Nanobody variants against a ribonuclease P protein component

The nanobody covers a patch of the ribonuclease P protein component from Katanobacteria where strands carrying exposed tyrosines meet loops and helices rich in lysine and arginine. A phenylalanine and a few aspartates lie toward one side. Every structure and outcome here is computed, and none comes from a binding measurement.

Target sequence: MLKKQNRLSTKYEFARTKRFGTKYNAAFFYLYCLAPPKYTGPTRLGFVSTANFDKSAVKRNRAKRVLREVFRINFGRIKSGYWAAVYPKPAIKDVKYEDVNTDFNKVLSRLPFAK

Starting nanobody: QVQLQESGGGLVQTGGSLRLSCKASGRGYRILSMAWSRQAPGKQREFVASIFLSTGSTYYSGSVKGRFTVSRDNAKETVYLQMNDLKPEDSAVYYCAADVGDPNNPNSPIEYYWGRGTQVTVSS

This is the structural model for those sequences.
Amino acid sequence: MLKKQNRLSTKYEFARTKRFGTKYNAAFFYLYCLAPPKYTGPTRLGFVSTANFDKSAVKRNRAKRVLREVFRINFGRIKSGYWAAVYPKPAIKDVKYEDVNTDFNKVLSRLPFAK
Amino acid sequence: QVQLQESGGGLVQTGGSLRLSCKASGRGYRILSMAWSRQAPGKQREFVASIFLSTGSTYYSGSVKGRFTVSRDNAKETVYLQMNDLKPEDSAVYYCAADVGDPNNPNSPIEYYWGRGTQVTVSS
């Protein structure tokens, strides 16, 4: 589990990230990523799943859990100074953790917070 | 709104080939990627393949890698699934799905659309 300092948690953080961040699209997820002005703190990640993704809370929670684990395991490859909000795509329901981790590895070099 | 129409399904013998098509239509959309999933009776739906329309980048499930090829024709907003060396376990309803963005607002949430599916039956 990511430490509290690495969690995007407030309405303000999410709103700024979605409004001013840049959207990046992967096969099984998409994300908004923002380098907030004057922010020098640790990178903060938020994982979001809504009823539009799936009406089942079980499926929403599984999708978030898979994404949290992928980003947690790869956190050492991510720079500080960013806010990111991560959303599952419906196809994530049809794949295993390993597929999502492979997807992350394919897109990492295009993300602004890659080391 | 986006509508997706699959075609090209049918009956084929083991070892044979089929080519599925998925055509998108509608107004006020930008398709970002398209994907194929399949569902056999009594089983969970499983991912087959996907392609990003801007880059042509693809991803395949392990069960079809090397046998299936996904491709695109951006001018026709159509994606194809070429299925070679078909096996009875490939028999399923094949669904097309699309990830769509708003061409006027690049930061809008991605929306998802599904087709009605096309049946593929592989006989022994």

Residues are numbered sequentially along each chain, without an antibody numbering scheme. In the starting model, the binder's CDR3 loop lies across target Lys23, Tyr30, Tyr32 and Lys89, while CDR2 and the framework meet target Asn25 to Phe28 and the region around Asp94. Every substitution is in the binder, and each variant is compared with the baseline, the best design so far.

1. Determine whether predicted binding rises after L32Y. No, it falls sharply. Binder Leu32, in CDR1, only grazes target Asn25, and with tyrosine there the complex has no reliable placement. The larger, stiffer ring may not fit at this edge of the interface.

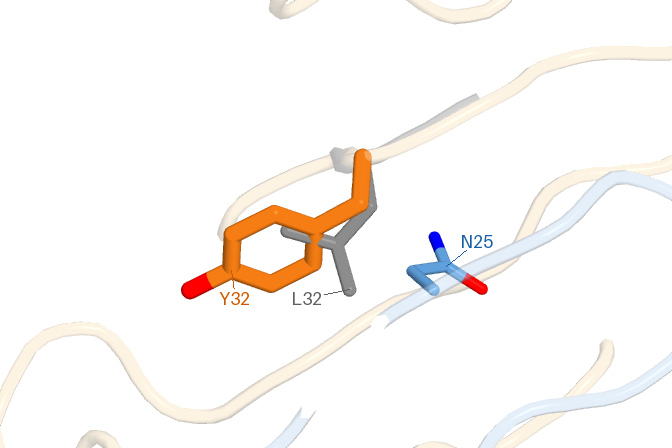
L32Y overlaid on the baseline pose near target Asn25, with the old side chain gray, the new one orange and target residues blue. Each close-up shows one of several predicted models, with close polar atoms joined by dashes; a bond that most other predictions lack is treated as absent in the text.

2. Is the nanobody predicted to bind better with T58Y? No, much worse. Binder Thr58, in CDR2, hydrogen-bonds through its backbone to target Lys106, whereas the variant's position on the target is uncertain. Tyrosine could make the same backbone bond, so the cause may be a change in local shape when a compact, branched side chain gives way to a ring.

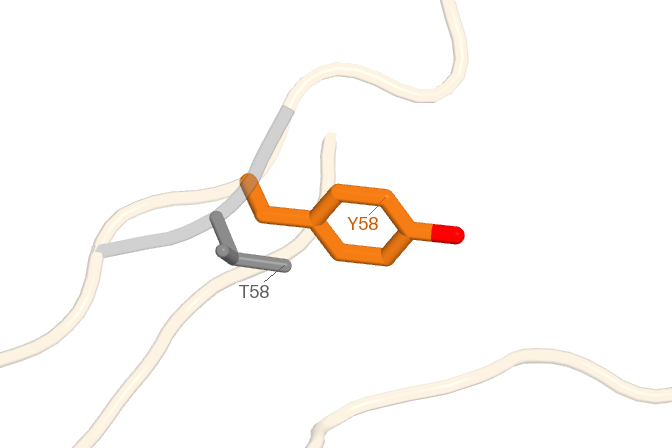
T58Y, with no target residue close enough to draw.

3. Is the P109L variant expected to bind worse? Yes, worse. Binder Pro109, in CDR3, brushes target Tyr30 and Tyr32, and leucine yields no dependable binding arrangement. Proline restricts the backbone, so it may matter more for shaping the loop than for what it touches.

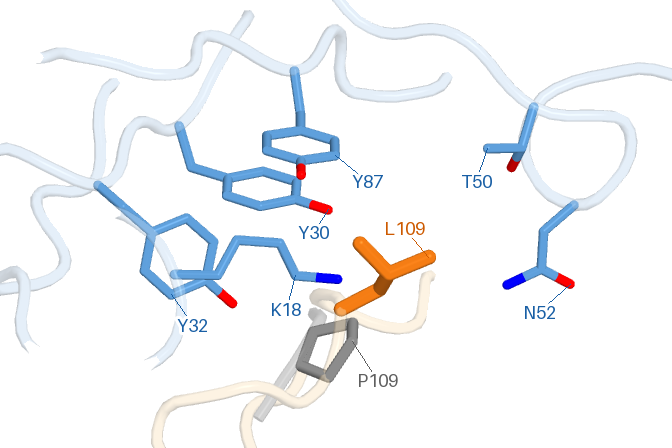
P109L among target Lys18, Tyr30, Tyr32, Thr50, Asn52 and Tyr87.

4. Does predicted binding rise after V100A? No, it stays flat. Neither valine nor alanine at this CDR3 position keeps a contact with the target, which may be why the trimming is tolerated. The baseline retains valine.

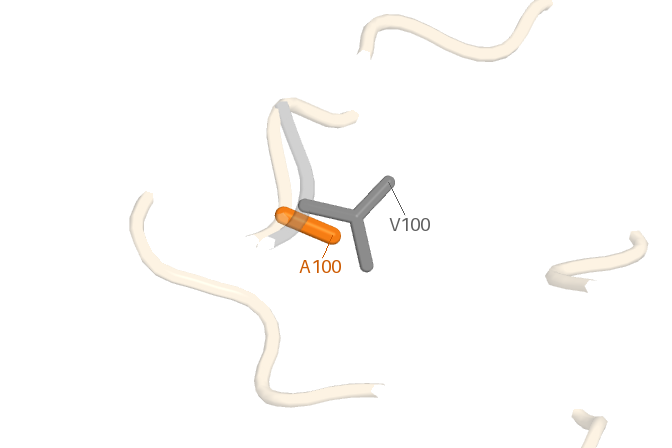
V100A, with no target residue near enough to show.

5. Does the nanobody bind better in the model with S33D? No, far worse. Binder Ser33, in CDR1, lies just within reach of target Lys89. Aspartate might seem a natural partner for that lysine, yet the variant does not settle convincingly on the target. The site may lack the room or the water exposure that a carboxylate needs.

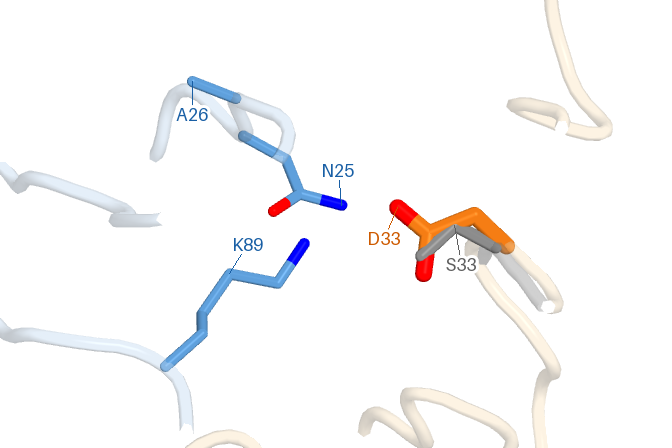
S33D overlaid on the baseline pose beside target Asn25, Ala26 and Lys89.

6. Is the I110V variant predicted to bind worse? Yes, worse. Binder Ile110, in CDR3, rests against target Lys23, Asn25 and Tyr30, while the valine variant cannot be placed with confidence. Valine is one carbon shorter and probably covers this surface less well.

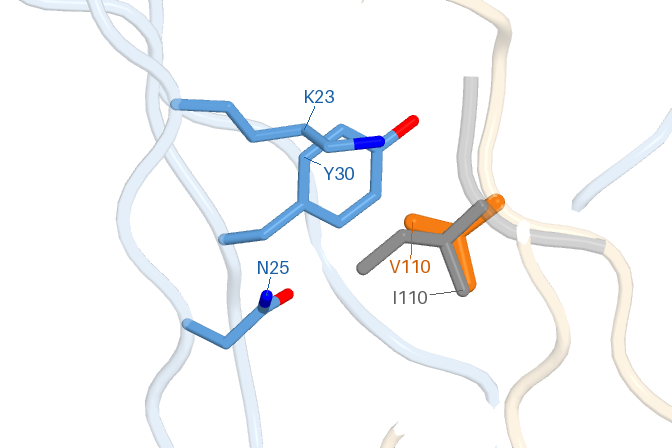
I110V beside target Lys23, Asn25 and Tyr30.

7. Determine whether modelled binding rises after P106V. No, it drops steeply. The backbone of binder Pro106, in CDR3, accepts a hydrogen bond from target Lys23, and valine leaves the binding geometry unresolved. The proline ring plausibly holds the turn that presents this bond.

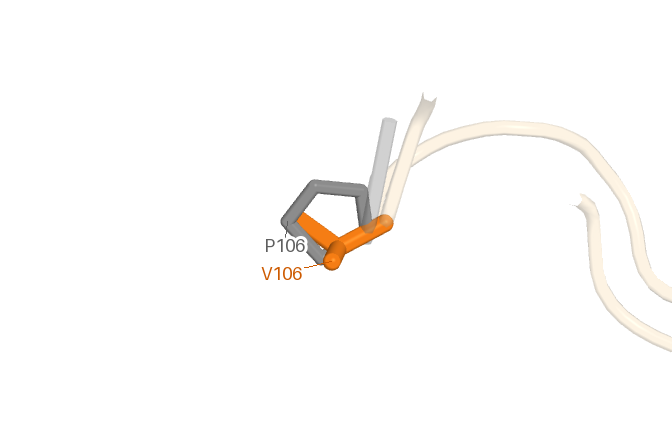
P106V, with no target residue within drawing range.

8. Is the nanobody expected to bind better with P109K? No, much worse. In place of proline's light touch on target Tyr30 and Tyr32, there is no trustworthy model of the complex. Like leucine, lysine presumably loosens CDR3, and it also brings positive charge toward a basic surface.

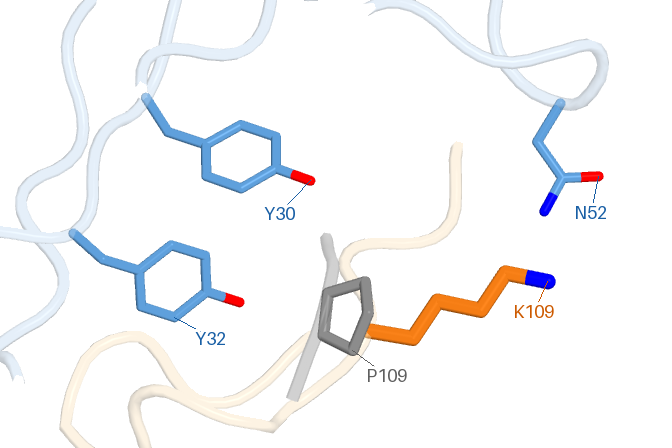
P109K overlaid on the baseline pose near target Tyr30, Tyr32 and Asn52.

9. Is the N107T variant going to bind worse in the prediction? Yes, far worse. Binder Asn107, in CDR3, hydrogen-bonds to the backbone of target Gly21, lies against target Tyr32 and bonds to that tyrosine through its own backbone. With threonine, no clear binding mode emerges. Its short side chain probably cannot reach the target backbone as the asparagine amide does.

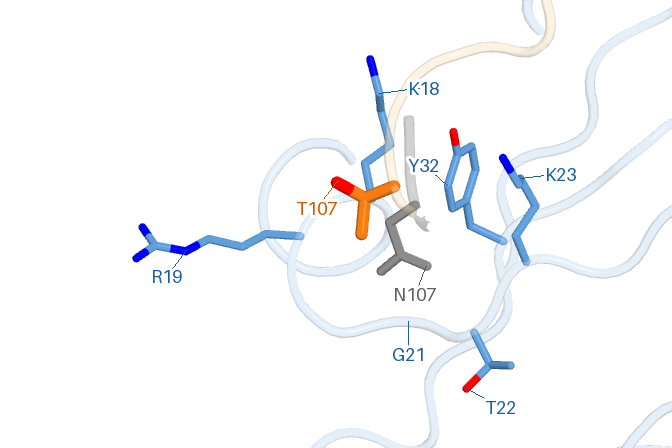
N107T overlaid on the baseline pose among target Lys18, Arg19, Gly21, Thr22, Lys23 and Tyr32.

10. Does predicted binding rise after S54D? Yes, it rises, and this variant becomes the baseline. Neither serine nor aspartate at this CDR2 position touches the target consistently, so contacts do not explain the gain. Longer-range attraction between the new negative charge and the basic target is one possibility.

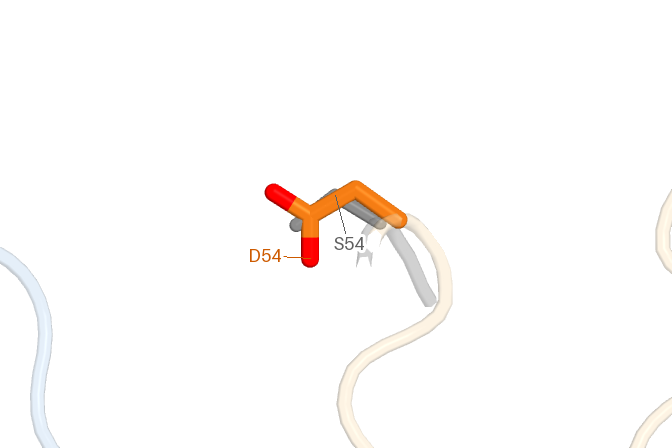
S54D, with no target residue close enough to draw.

11. Is the nanobody predicted to bind better with S33E? No, much worse. Serine's faint contact with target Lys89 gives way to an uncertain placement, as it does with aspartate. Extra reach does not rescue the acid, which suggests that the site is too confined for either.

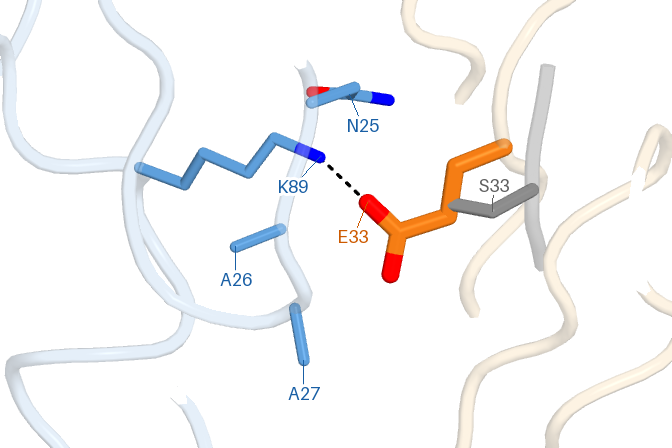
S33E beside target Asn25, Ala26, Ala27 and Lys89.

12. Is the I110L variant expected to bind worse? No, better, and the baseline now carries S54D+I110L. Leucine keeps isoleucine's packing against target Lys23 and Tyr30 but trades target Asn25 for Lys89. It has the same volume and branches farther from the backbone, which may fit better between the tyrosine ring and the hydrocarbon stems of the lysines. Together with valine, it suggests that both size and shape count here.

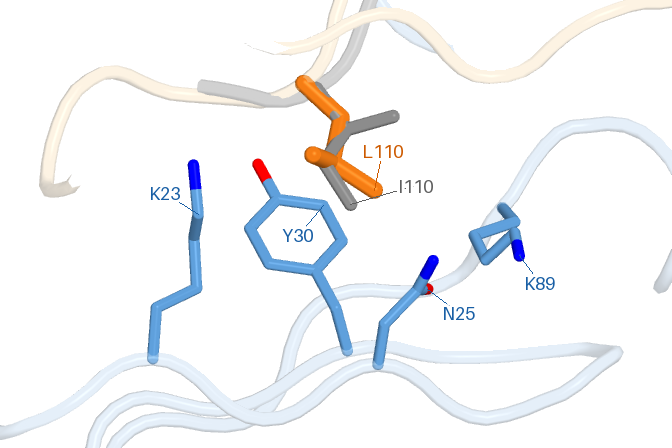
I110L among target Lys23, Asn25, Tyr30 and Lys89.

13. Determine whether computed binding rises after D102P. No, it falls sharply. Binder Asp102, in CDR3, has no lasting target contact, yet the proline variant lacks a reliable fit. The effect is presumably indirect: proline may force an unsuitable bend, and a negative charge is lost too.

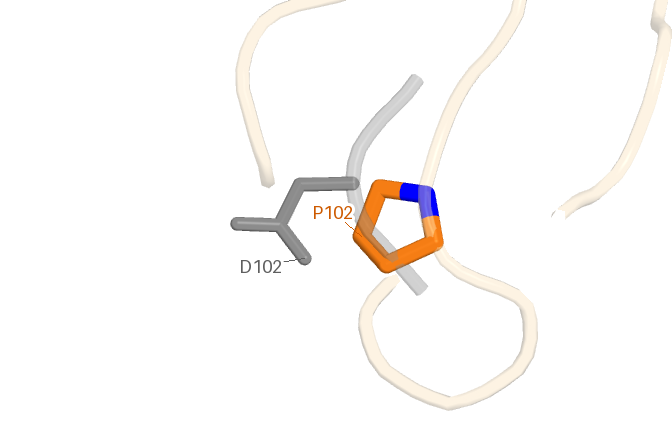
D102P, with no target residue near enough to show.

14. Does the nanobody bind better in the model with P109R? No, far worse. Proline skims target Lys23, Tyr30 and Tyr32 in this baseline, whereas arginine leans on target Asn52, and binder Leu110 loses its packing against target Lys23. Leucine, lysine and arginine all fall short at position 109, pointing to a need for proline's compact, constrained shape.

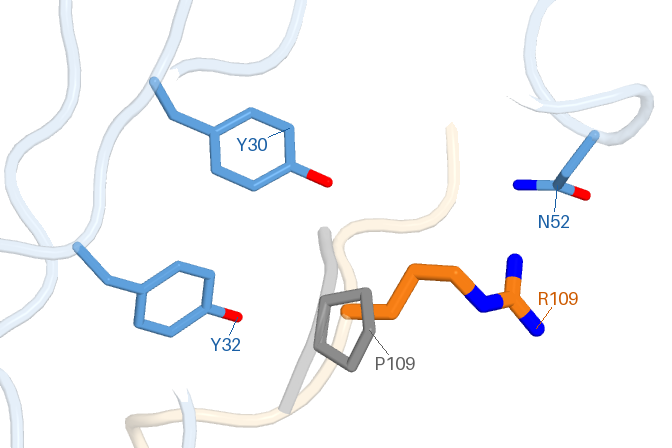
P109R near target Tyr30, Tyr32 and Asn52.

15. Is the Y59E variant predicted to bind worse? Yes, much worse. Binder Tyr59, in CDR2, packs against target Phe28, Asp99, Thr102 and Lys106, and hydrogen-bonds to both the side chain and backbone of that aspartate. Glutamate leaves the nanobody without a well-defined position. The likely reason is that it removes the ring and donor hydroxyl while placing an acid beside an acid.

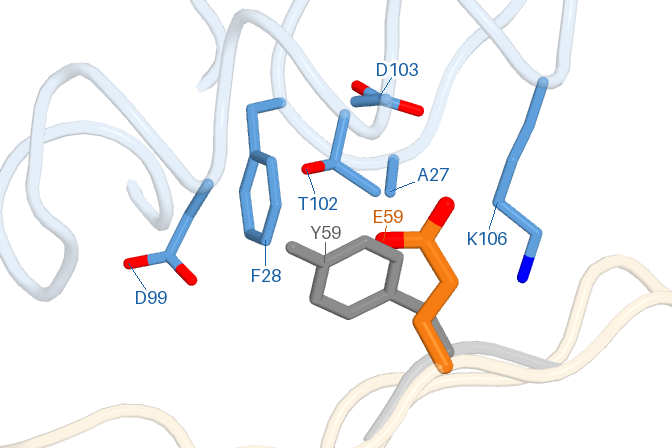
Y59E overlaid on the baseline pose among target Ala27, Phe28, Asp99, Thr102, Asp103 and Lys106.

16. Does predicted binding rise after F52L? Yes, it rises, and F52L joins the baseline. Binder Phe52, in CDR2, covers target Asn25, Ala26 and Ala27, and leucine keeps Asn25 and Ala26. Elsewhere, binder Leu32 gains a backbone hydrogen bond to target Asn25, binder Ser33 bonds to target Lys89, and binder Thr55 meets target Arg110, although binder Leu110 leaves target Lys23. The smaller hydrophobic side chain may let CDR1 and CDR2 sit closer.

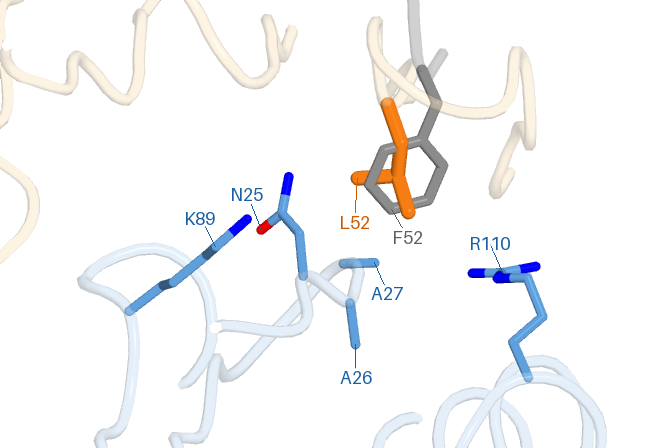
F52L with target Asn25, Ala26, Ala27, Lys89 and Arg110.

17. Is the nanobody expected to bind better with S33Q? No, worse. Glutamine gives up serine's hydrogen bond to target Lys89, instead lying against target Ala27 and bonding to its backbone. Binder Leu32 and Leu52 lose their contacts with target Asn25, and binder Leu110 loses a backbone bond to target Tyr30. Even a neutral replacement thus appears to displace its neighbors, so size is probably a problem at position 33, with charge adding to it for the acids.

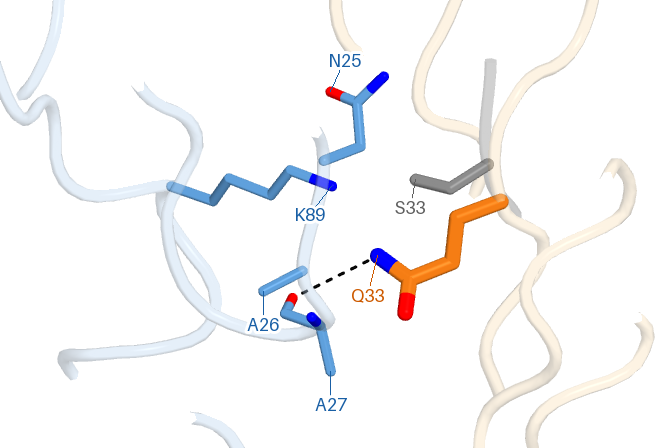
S33Q beside target Asn25, Ala26, Ala27 and Lys89.

The best design overall is F52L+S54D+I110L. It is predicted to bind far better than the starting nanobody, and its interface is modelled with confidence.

Final nanobody: QVQLQESGGGLVQTGGSLRLSCKASGRGYRILSMAWSRQAPGKQREFVASILLDTGSTYYSGSVKGRFTVSRDNAKETVYLQMNDLKPEDSAVYYCAADVGDPNNPNSPLEYYWGRGTQVTVSS

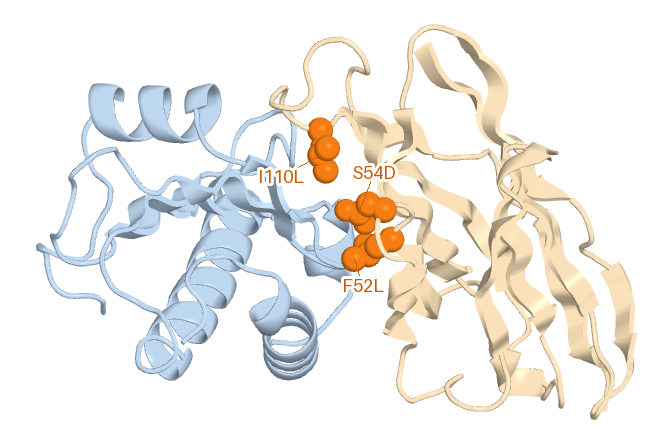
The whole final complex, with the target pale blue, the binder pale orange and the side chains that differ from the start as orange spheres.

Across target Lys23, Tyr30 and Tyr32, the predictions favor a CDR3 that keeps its shape and its backbone hydrogen bonds. That means prolines at binder 106 and 109, leucine at 110 against target Tyr30, and asparagine at 107, which in the final model bonds to the backbone of target Lys18, Arg19 and Gly21. Near target Asn25, Ala26 and Lys89, they favor modest side chains: leucines at binder 32 and 52, and a small hydroxyl at 33. Toward target Phe28, Asp99 and Lys106, they favor threonine at binder 58 and tyrosine's ring and hydroxyl at 59.

Other modelled contacts are never varied, so their importance is untested. Binder Phe47 packs against target Phe28 and Val95, and binder Tyr112 against target Lys89 and Pro90. Salt bridges join binder Arg45 to target Asp94 and binder Asp99 to target Lys89.

Although the surface is basic, the predictions favor added negative charge only at binder 54, away from direct contact, among the sites tried. They argue against acids at 33 or 59, tyrosine at 32 or 58, shorter side chains at 107 or 110, a new proline at 102, and replacing the prolines at 106 and 109.